# Editing a minibinder against a type III secretion system chaperone

The target is a type III secretion system chaperone from Thalassomonas.

Target sequence: MEPLDKFKLLMADIGEVLKASSVVQFENGYWLIEYGDSELVWVYYHQQDDSFTLSGEAGAIEKQDQLELYKFFLTFNALGQEQRSVKTALSGSGDSCLLLGDYSAASLNTLEFSAIFFNFAEQMIHWRYLLKSWPTATSQDKQKLVDNISFMNPNMIRA

Starting binder sequence: MEEFLARLDDPKDREYLRRAYNLIDAILRLYGLGRGEITEEEAERLKRQFAEEIIAFIRARRQ

Computed backbone of the complex, before any changes:
Amino acid sequence: MEPLDKFKLLMADIGEVLKASSVVQFENGYWLIEYGDSELVWVYYHQQDDSFTLSGEAGAIEKQDQLELYKFFLTFNALGQEQRSVKTALSGSGDSCLLLGDYSAASLNTLEFSAIFFNFAEQMIHWRYLLKSWPTATSQDKQKLVDNISFMNPNMIRA
Amino acid sequence: MEEFLARLDDPKDREYLRRAYNLIDAILRLYGLGRGEITEEEAERLKRQFAEEIIAFIRARRQ
């Protein structure tokens, strides 16, 4: 069976495992998952190396906070590039933070996918809290937010 | 994007489309265009195609 066809079969069954509100298959190896309280995650399958990407919108970035947050996003990505599967990115306009997770699909089953998905979803929760808190946070609070998200259990982030 | 949002009346549906579209736009930019796998024209065509499919999904689930 071709790797893409195996991934399609996995995704066909995943909605019940995740307790998702919907899993919609689009052509060319894309799925949109709605879960929890109206949260959205895209799944993109990469045929070239039998891998997939999870993508979610973590939150808005206030204009006055852009420089500060962009610097942190760059630092977070650089420090985690070998130990984390998750990185930050910007929407096309730069006014939203996205999370991207890259994972191998090799020998993946539904339990393993769900573990990866819930770990990604947990990171989305922490990033959303950070971004929502930032506009009114003191410098001390900002450092706590940064520390909490930067020093979460690295083995949990590494999938 | 605005043309597609105008086709939906419910604010929750518009927010769903906005979020789904922004995410797929980012994926196509970073993984399609960034890797040279698609052209700018192909990325735009796919974004429009996905927007239509998302609207169809939204409308189907309201029935």
């Amino acid at each position: 069976m071709e790797p893409l066809d195996k991934f399609k079969l996995l995704m066909a069954d995943i909605g019940e495992v995740l307790k998702a509100s919907s899993v919609v298959q689009f052509e060319n190896g894309y799925w949109l998952i709605e879960y929890g309280d109206s949260e959205l995650v895209w799944v993109y399958y990469h045929q070239q190396d039998d891998s997939f990407t999870l993508s979610g919108e973590a939150g808005a970035i206030e204009k006055q906070d852009q420089l500060e947050l962009y610097k942190f996003f760059l630092t977070f990505n650089a420090l985690g590039q070998e130990q984390r599967s998750v990185k930050t990115a910007l929407s096309g306009s730069g006014d939203s933070c996205l999370l991207l997770g890259d994972y191998s699909a090799a020998s993946l089953n539904t339990l393993e996918f769900s573990a990866i998905f819930f770990n990604f979803a947990e990171q989305m929760i922490h990033w959303r809290y950070l971004l929502k808190s930032w506009p009114t946070a003191t410098s001390q609070d900002k450092q706590k937010l940064v520390d909490n998200i930067s020093f979460m259990n690295p083995n949990m982030i590494r999938a | 994007m605005e043309e597609f949002l105008a086709r939906l009346d419910d604010p929750k549906d518009r927010e769903y489309l906005r979020r789904a579209y922004n995410l797929i736009d980012a994926i196509l930019r970073l993984y399609g265009l960034g890797r040279g796998e698609i052209t700018e024209e192909e990325a735009e065509r796919l974004k429009r195609q996905f927007a239509e499919e998302i609207i169809a999904f939204i409308r189907a689930r309201r029935q």

Every structure and binding outcome here comes from prediction, not measurement.

1. With N22D present, the binder's predicted hold on the target stays about the same. Asn22, on the binder's second helix, has no steady partner. Asp22 rests against target Ser91 but brings a negative charge near target Glu57, so the two effects may cancel. The starting design remains the parent, the best design so far and the basis of the next variant.

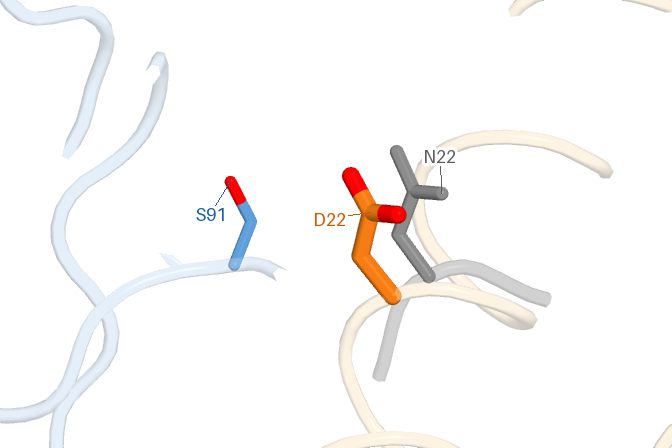
N22D beside target Ser91, with the old side chain gray, the new one orange and target residues blue. Only one of the repeated predictions is pictured each time, with dashes for its possible hydrogen bonds; only those that persist from model to model count as bonds in the text.

2. L46S registers as making little difference to predicted affinity. Leu46, on the binder's third helix, only grazes target Asn28, and serine makes no lasting contact, which suggests that this leucine contributes little to the interface. The parent is unchanged.

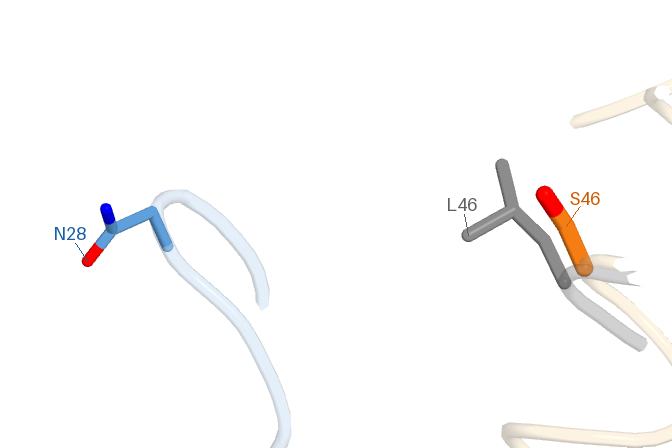
L46S beside target Asn28.

3. Under Y16R, A20S, I54N and F57M, the interface is predicted to become weaker. Binder Tyr16 lies against target Leu32, Glu34 and Leu40; arginine forms a salt bridge with Glu34 but gives up Leu32. Binder Ser20 keeps its backbone hydrogen bond to target Trp42, and Met57 still meets target Val24, while Asn54 loses isoleucine's packing against target Phe26. Reduced nonpolar contact may outweigh the new salt bridge, though no edit is tested alone. All are dropped.

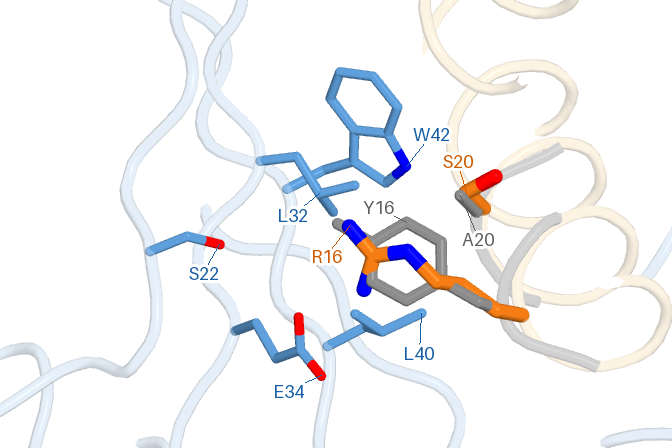
Y16R and A20S with target Leu32, Glu34, Leu40 and Trp42.

4. The variant carrying L23Q and E53L is predicted to outperform the parent in binding. Binder Gln23 keeps leucine's place among target Leu40, Trp42, Ser55, Gly56 and Glu57, adding a hydrogen bond to the Leu40 backbone and another from its own backbone to Ser55. Binder Leu53 still covers target Phe26 and removes a negative charge near target Glu27. Either the new bonds or the relief of repulsion could explain the gain, and both edits pass into the new parent.

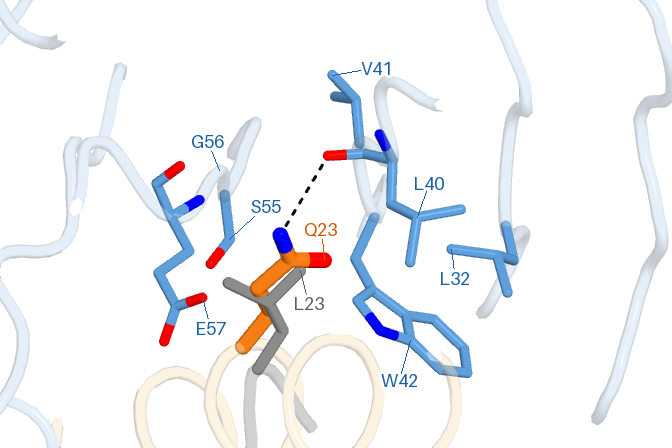
L23Q among target Leu40, Trp42, Ser55, Gly56 and Glu57.

5. With R19H, predicted binding weakens sharply. Arg19 reaches from the binder's second helix to hydrogen-bond with the backbone of target Ser38, lie against Leu40 and pair with Glu57. The shorter, mostly neutral histidine meets only Glu57, with a hydrogen bond replacing the salt bridge, and binder Gln23 also loses its hold on target Leu40. Arginine's reach and charge appear to matter greatly, despite the nearby target Arg128. The parent keeps Arg19.

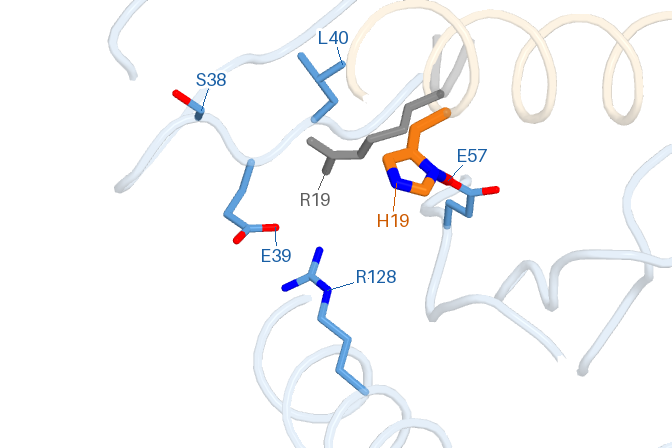
R19H with target Ser38, Glu39, Leu40, Glu57 and Arg128.

6. R19N with Q23N merits a look because it is predicted to impair binding severely. Binder Asn19 touches target Glu57 but supplies neither the salt bridge nor the bond to Ser38. Binder Asn23, a methylene shorter than glutamine, bonds to target Ser55 and meets Leu98 but no longer reaches Leu40. Given the previous variant, losing Arg19 could account for much of the drop. Neither edit is kept.

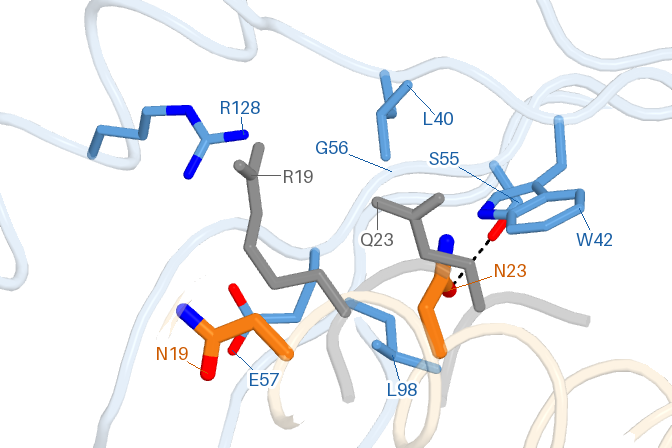
R19N and Q23N with target Leu40, Trp42, Ser55, Glu57 and Leu98.

7. Provided A26Q and R29Y are present, the binder's hold is expected to loosen. On the second helix, binder Arg29 hydrogen-bonds to the backbone of target Leu90, whereas Tyr29 finds no steady partner. Binder Gln26 takes over that bond and lies against target Ser91 and Leu98. However, binder Arg19 and Gln23 lose their packing against target Leu40, and Tyr16 its bond to target Glu34, so the cost may arise farther along the helix. The parent stands.

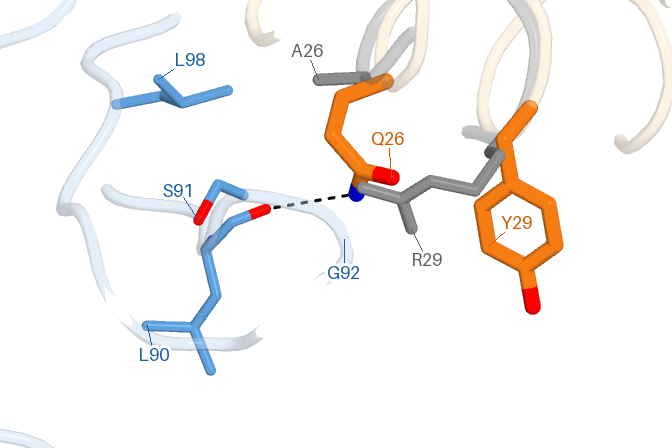
A26Q and R29Y with target Leu90, Ser91, Gly92 and Leu98.

8. I24V and Q49R register as a predicted gain in affinity. The smaller valine preserves the binder's contact with target Tyr30 and Trp42, while Arg49 turns a hydrogen bond with target Glu27 into a salt bridge. Binder Phe50 and Ile54 now also reach target Trp42. Charge pairing and a closer fit of the third helix are both plausible causes, and the edits go forward together.

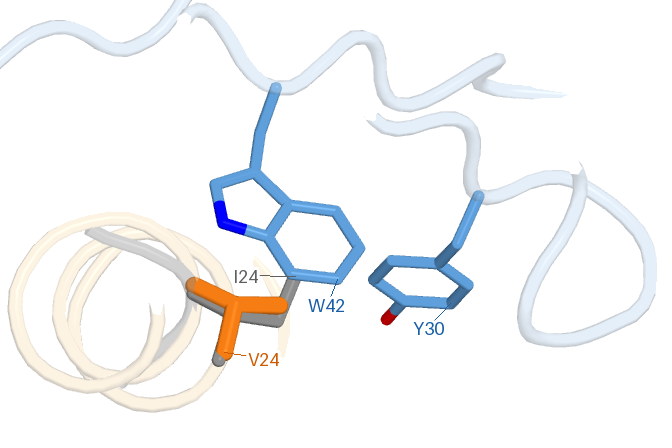
I24V against target Tyr30 and Trp42.

9. Under R18A, Q23W, E37A and R49Y, the modelled interface becomes far weaker. The binder gives up the salt bridges from Arg18 to target Glu57 and from Arg49 to target Glu27, along with a hydrogen bond from its loop residue Glu37 to target Tyr44. Trp23 occupies glutamine's site without bonding to the backbone of target Leu40. The binder also shifts on the target, perhaps to accommodate the bulky indole. These effects cannot be separated, and the variant is set aside.

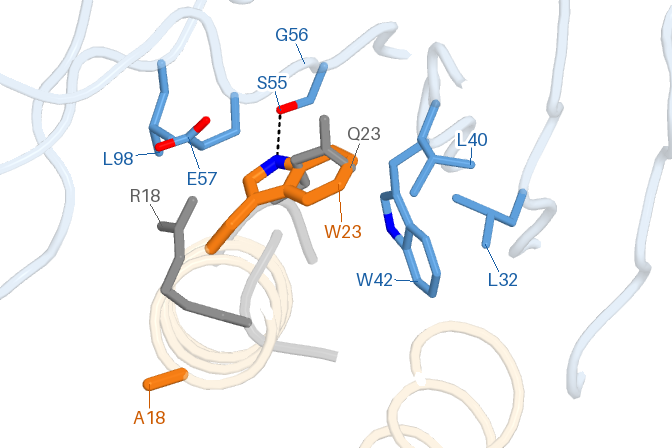
Q23W and R18A with target Leu40, Trp42, Ser55, Glu57 and Leu98.

10. The variant carrying A26M and F57V falls far short of the parent in predicted binding. Binder Met26 lies against target Ala89, Leu98 and Leu100, but nearby Arg29 loses its bond to target Leu90. Binder Phe57 spans target Val24, Phe26 and Glu34, of which valine reaches only the first, and binder Tyr16 also parts from Glu34. Crowding at position 26, loss of the ring at 57, or both may be responsible. The parent is retained.

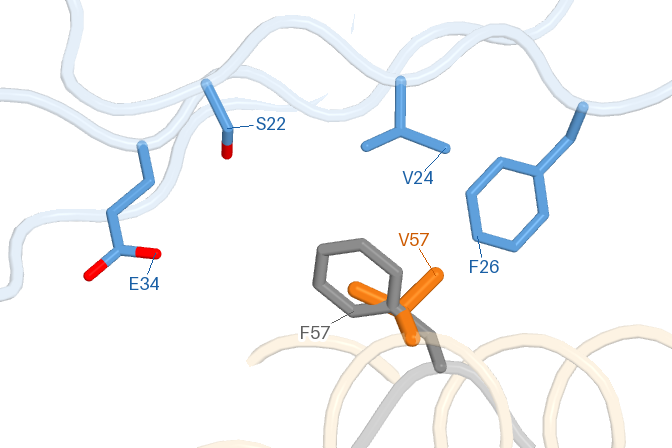
F57V with target Ser22, Val24, Phe26 and Glu34.

11. With A26G and L28E, computed binding weakens. Binder Gly26, like alanine, only skims the target, and Glu28 exchanges leucine's packing against target Tyr30 for a hydrogen bond. The contacts do not clearly explain the loss, although glycine tends to destabilize helices and a carboxylate is costly to remove from water. Neither edit goes forward.

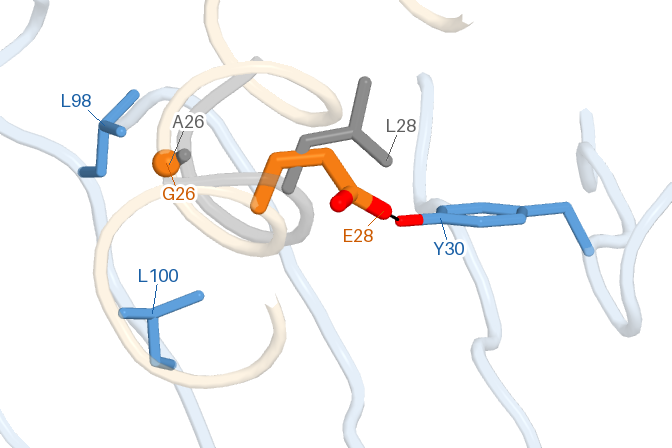
L28E and A26G with target Tyr30, Leu98 and Leu100.

12. D25E merits a look because it is predicted to improve binding. Asp25, on the binder's second helix, brushes Gly92 in a target loop, and the longer glutamate brushes Ser91 as well. No firm contact appears, and binder Tyr31 loses a hydrogen bond to target Lys87, so the contacts leave the gain unexplained. Glu25 joins the parent.

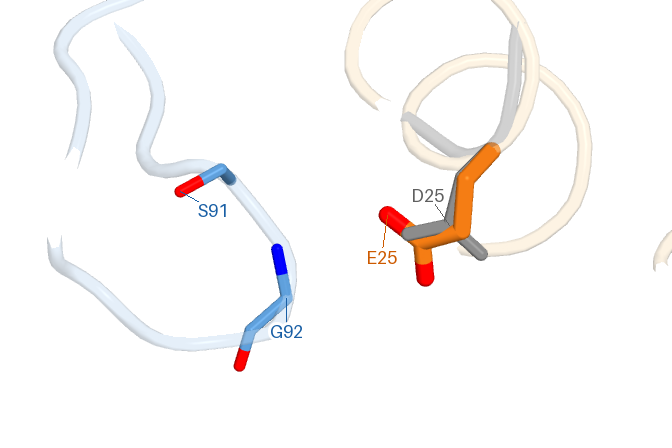
D25E beside target Ser91 and Gly92.

13. With F57Y in place, the binder's hold is expected to remain much as it is. Tyrosine preserves the ring's packing against target Val24 and Phe26 but loses the contact with Glu34, and its hydroxyl gains no steady partner. Either aromatic residue seems to serve here, and the parent keeps Phe57.

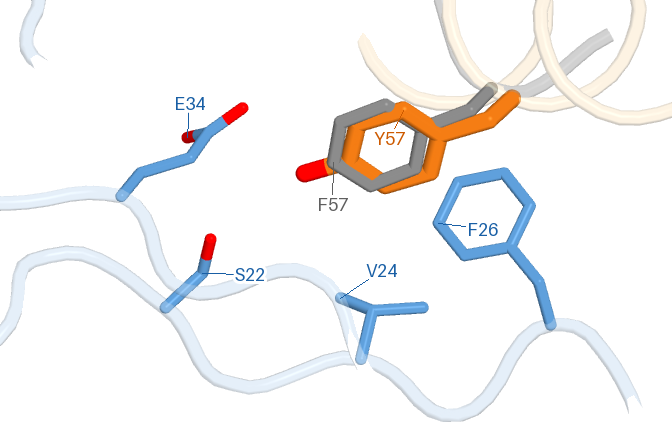
F57Y with target Ser22, Val24, Phe26 and Glu34.

14. L28I, L30I, G32L and F57Y together register as a gain in predicted affinity. Binder Leu32 settles against target Tyr44, where glycine offers no side chain, and Tyr57 now hydrogen-bonds to target Glu34. The isoleucines make only glancing contacts, Ile28 with target Tyr30 and Ile30 with target Ala89 and Leu100. Since F57Y alone changes little, the gain probably needs at least one of the other edits, perhaps through the added nonpolar contact. This variant becomes the parent.

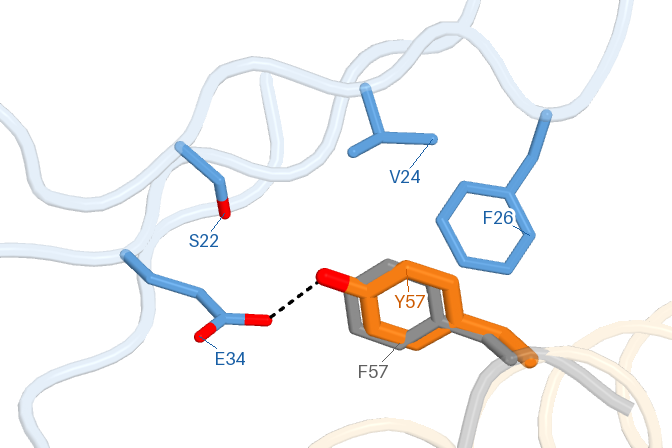
F57Y near target Ser22, Val24, Phe26 and Glu34.

15. Under V24N and L53F, the interface is predicted to weaken. Binder Asn24 keeps target Tyr30 but loses Trp42, which also loses its hydrogen bond with the backbone of binder Ala20. Binder Phe53 stays on target Phe26 while trading Glu27 for target Val24. A polar amide may suit the aromatic patch poorly, though the larger residue at 53 could contribute. Both edits are dropped.

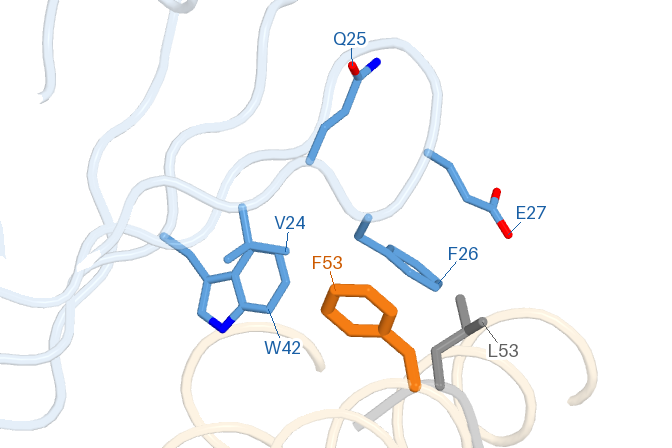
L53F with target Val24, Phe26, Glu27 and Trp42.

16. The variant carrying L32K, R49E, I54A and R61K is predicted to bind far less well than the parent. Binder Glu49 faces target Glu27 with a like charge in place of a salt bridge, and Ala54 no longer reaches target Trp42. Binder Lys32 keeps contact with target Tyr44 and adds a hydrogen bond, while Lys61 preserves the salt bridge to target Glu34. The charge reversal and lost packing are therefore the likelier causes. The parent stands.

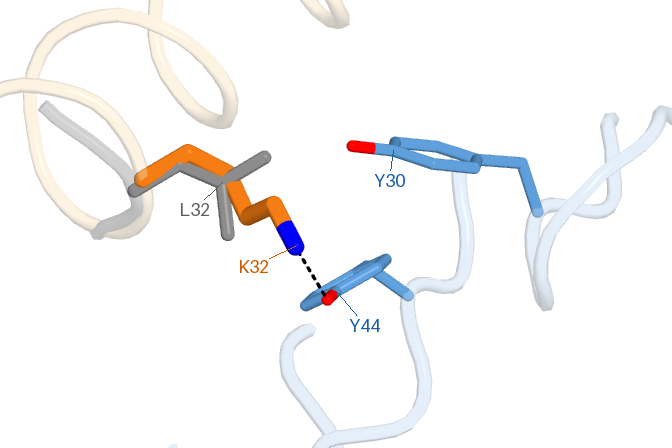
L32K with target Tyr30 and Tyr44.

The best design is variant 14, which carries L23Q, I24V, D25E, L28I, L30I, G32L, Q49R, E53L and F57Y and is predicted to bind far better than the starting design.

Final binder sequence: MEEFLARLDDPKDREYLRRAYNQVEAIIRIYLLGRGEITEEEAERLKRRFAELIIAYIRARRQ

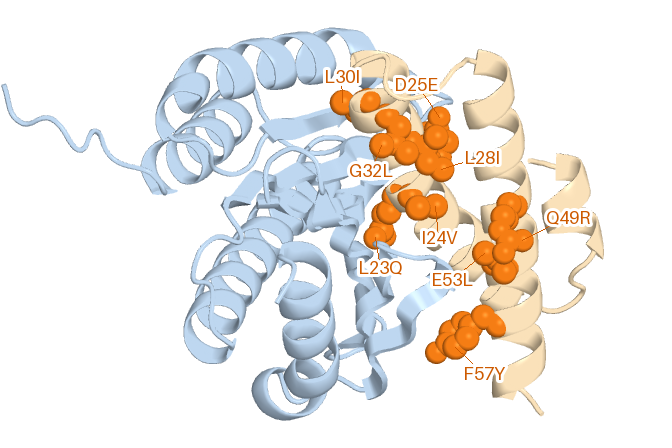
The final complex, with the target pale blue, the binder pale orange and side chains that differ from the start as orange spheres.

The predictions favor a binder whose second and third helices cover the nonpolar side chains on the target's strands and pair with its glutamates. The clearest preference is for binder Arg19, which links the target's Ser38 backbone with Glu39 and Glu57. Along the same helix, the favored design has Tyr16 against target Leu32 and Leu40, Gln23 bonding to the target backbone, a compact nonpolar residue at 24 against target Tyr30 and Trp42, and Ile27 and Leu32 against target Tyr44. Binder Arg29 and Tyr31 add hydrogen bonds to target Leu90 and Asp102, and glutamate is preferred to aspartate at 25.

On the binder's third helix, the predictions favor positive charges at 49 and 61 facing target Glu27 and Glu34, nonpolar residues at 50, 53 and 54 over target Phe26, Tyr30 and Trp42, and an aromatic ring at 57. They argue against shortening binder Arg19. With less certainty, because the edits come in groups, they also disfavor acidic residues facing target Glu27 and, on the binder, tryptophan at 23, asparagine at 24 or 54, small side chains at 54 or 57, and replacement of Ala26.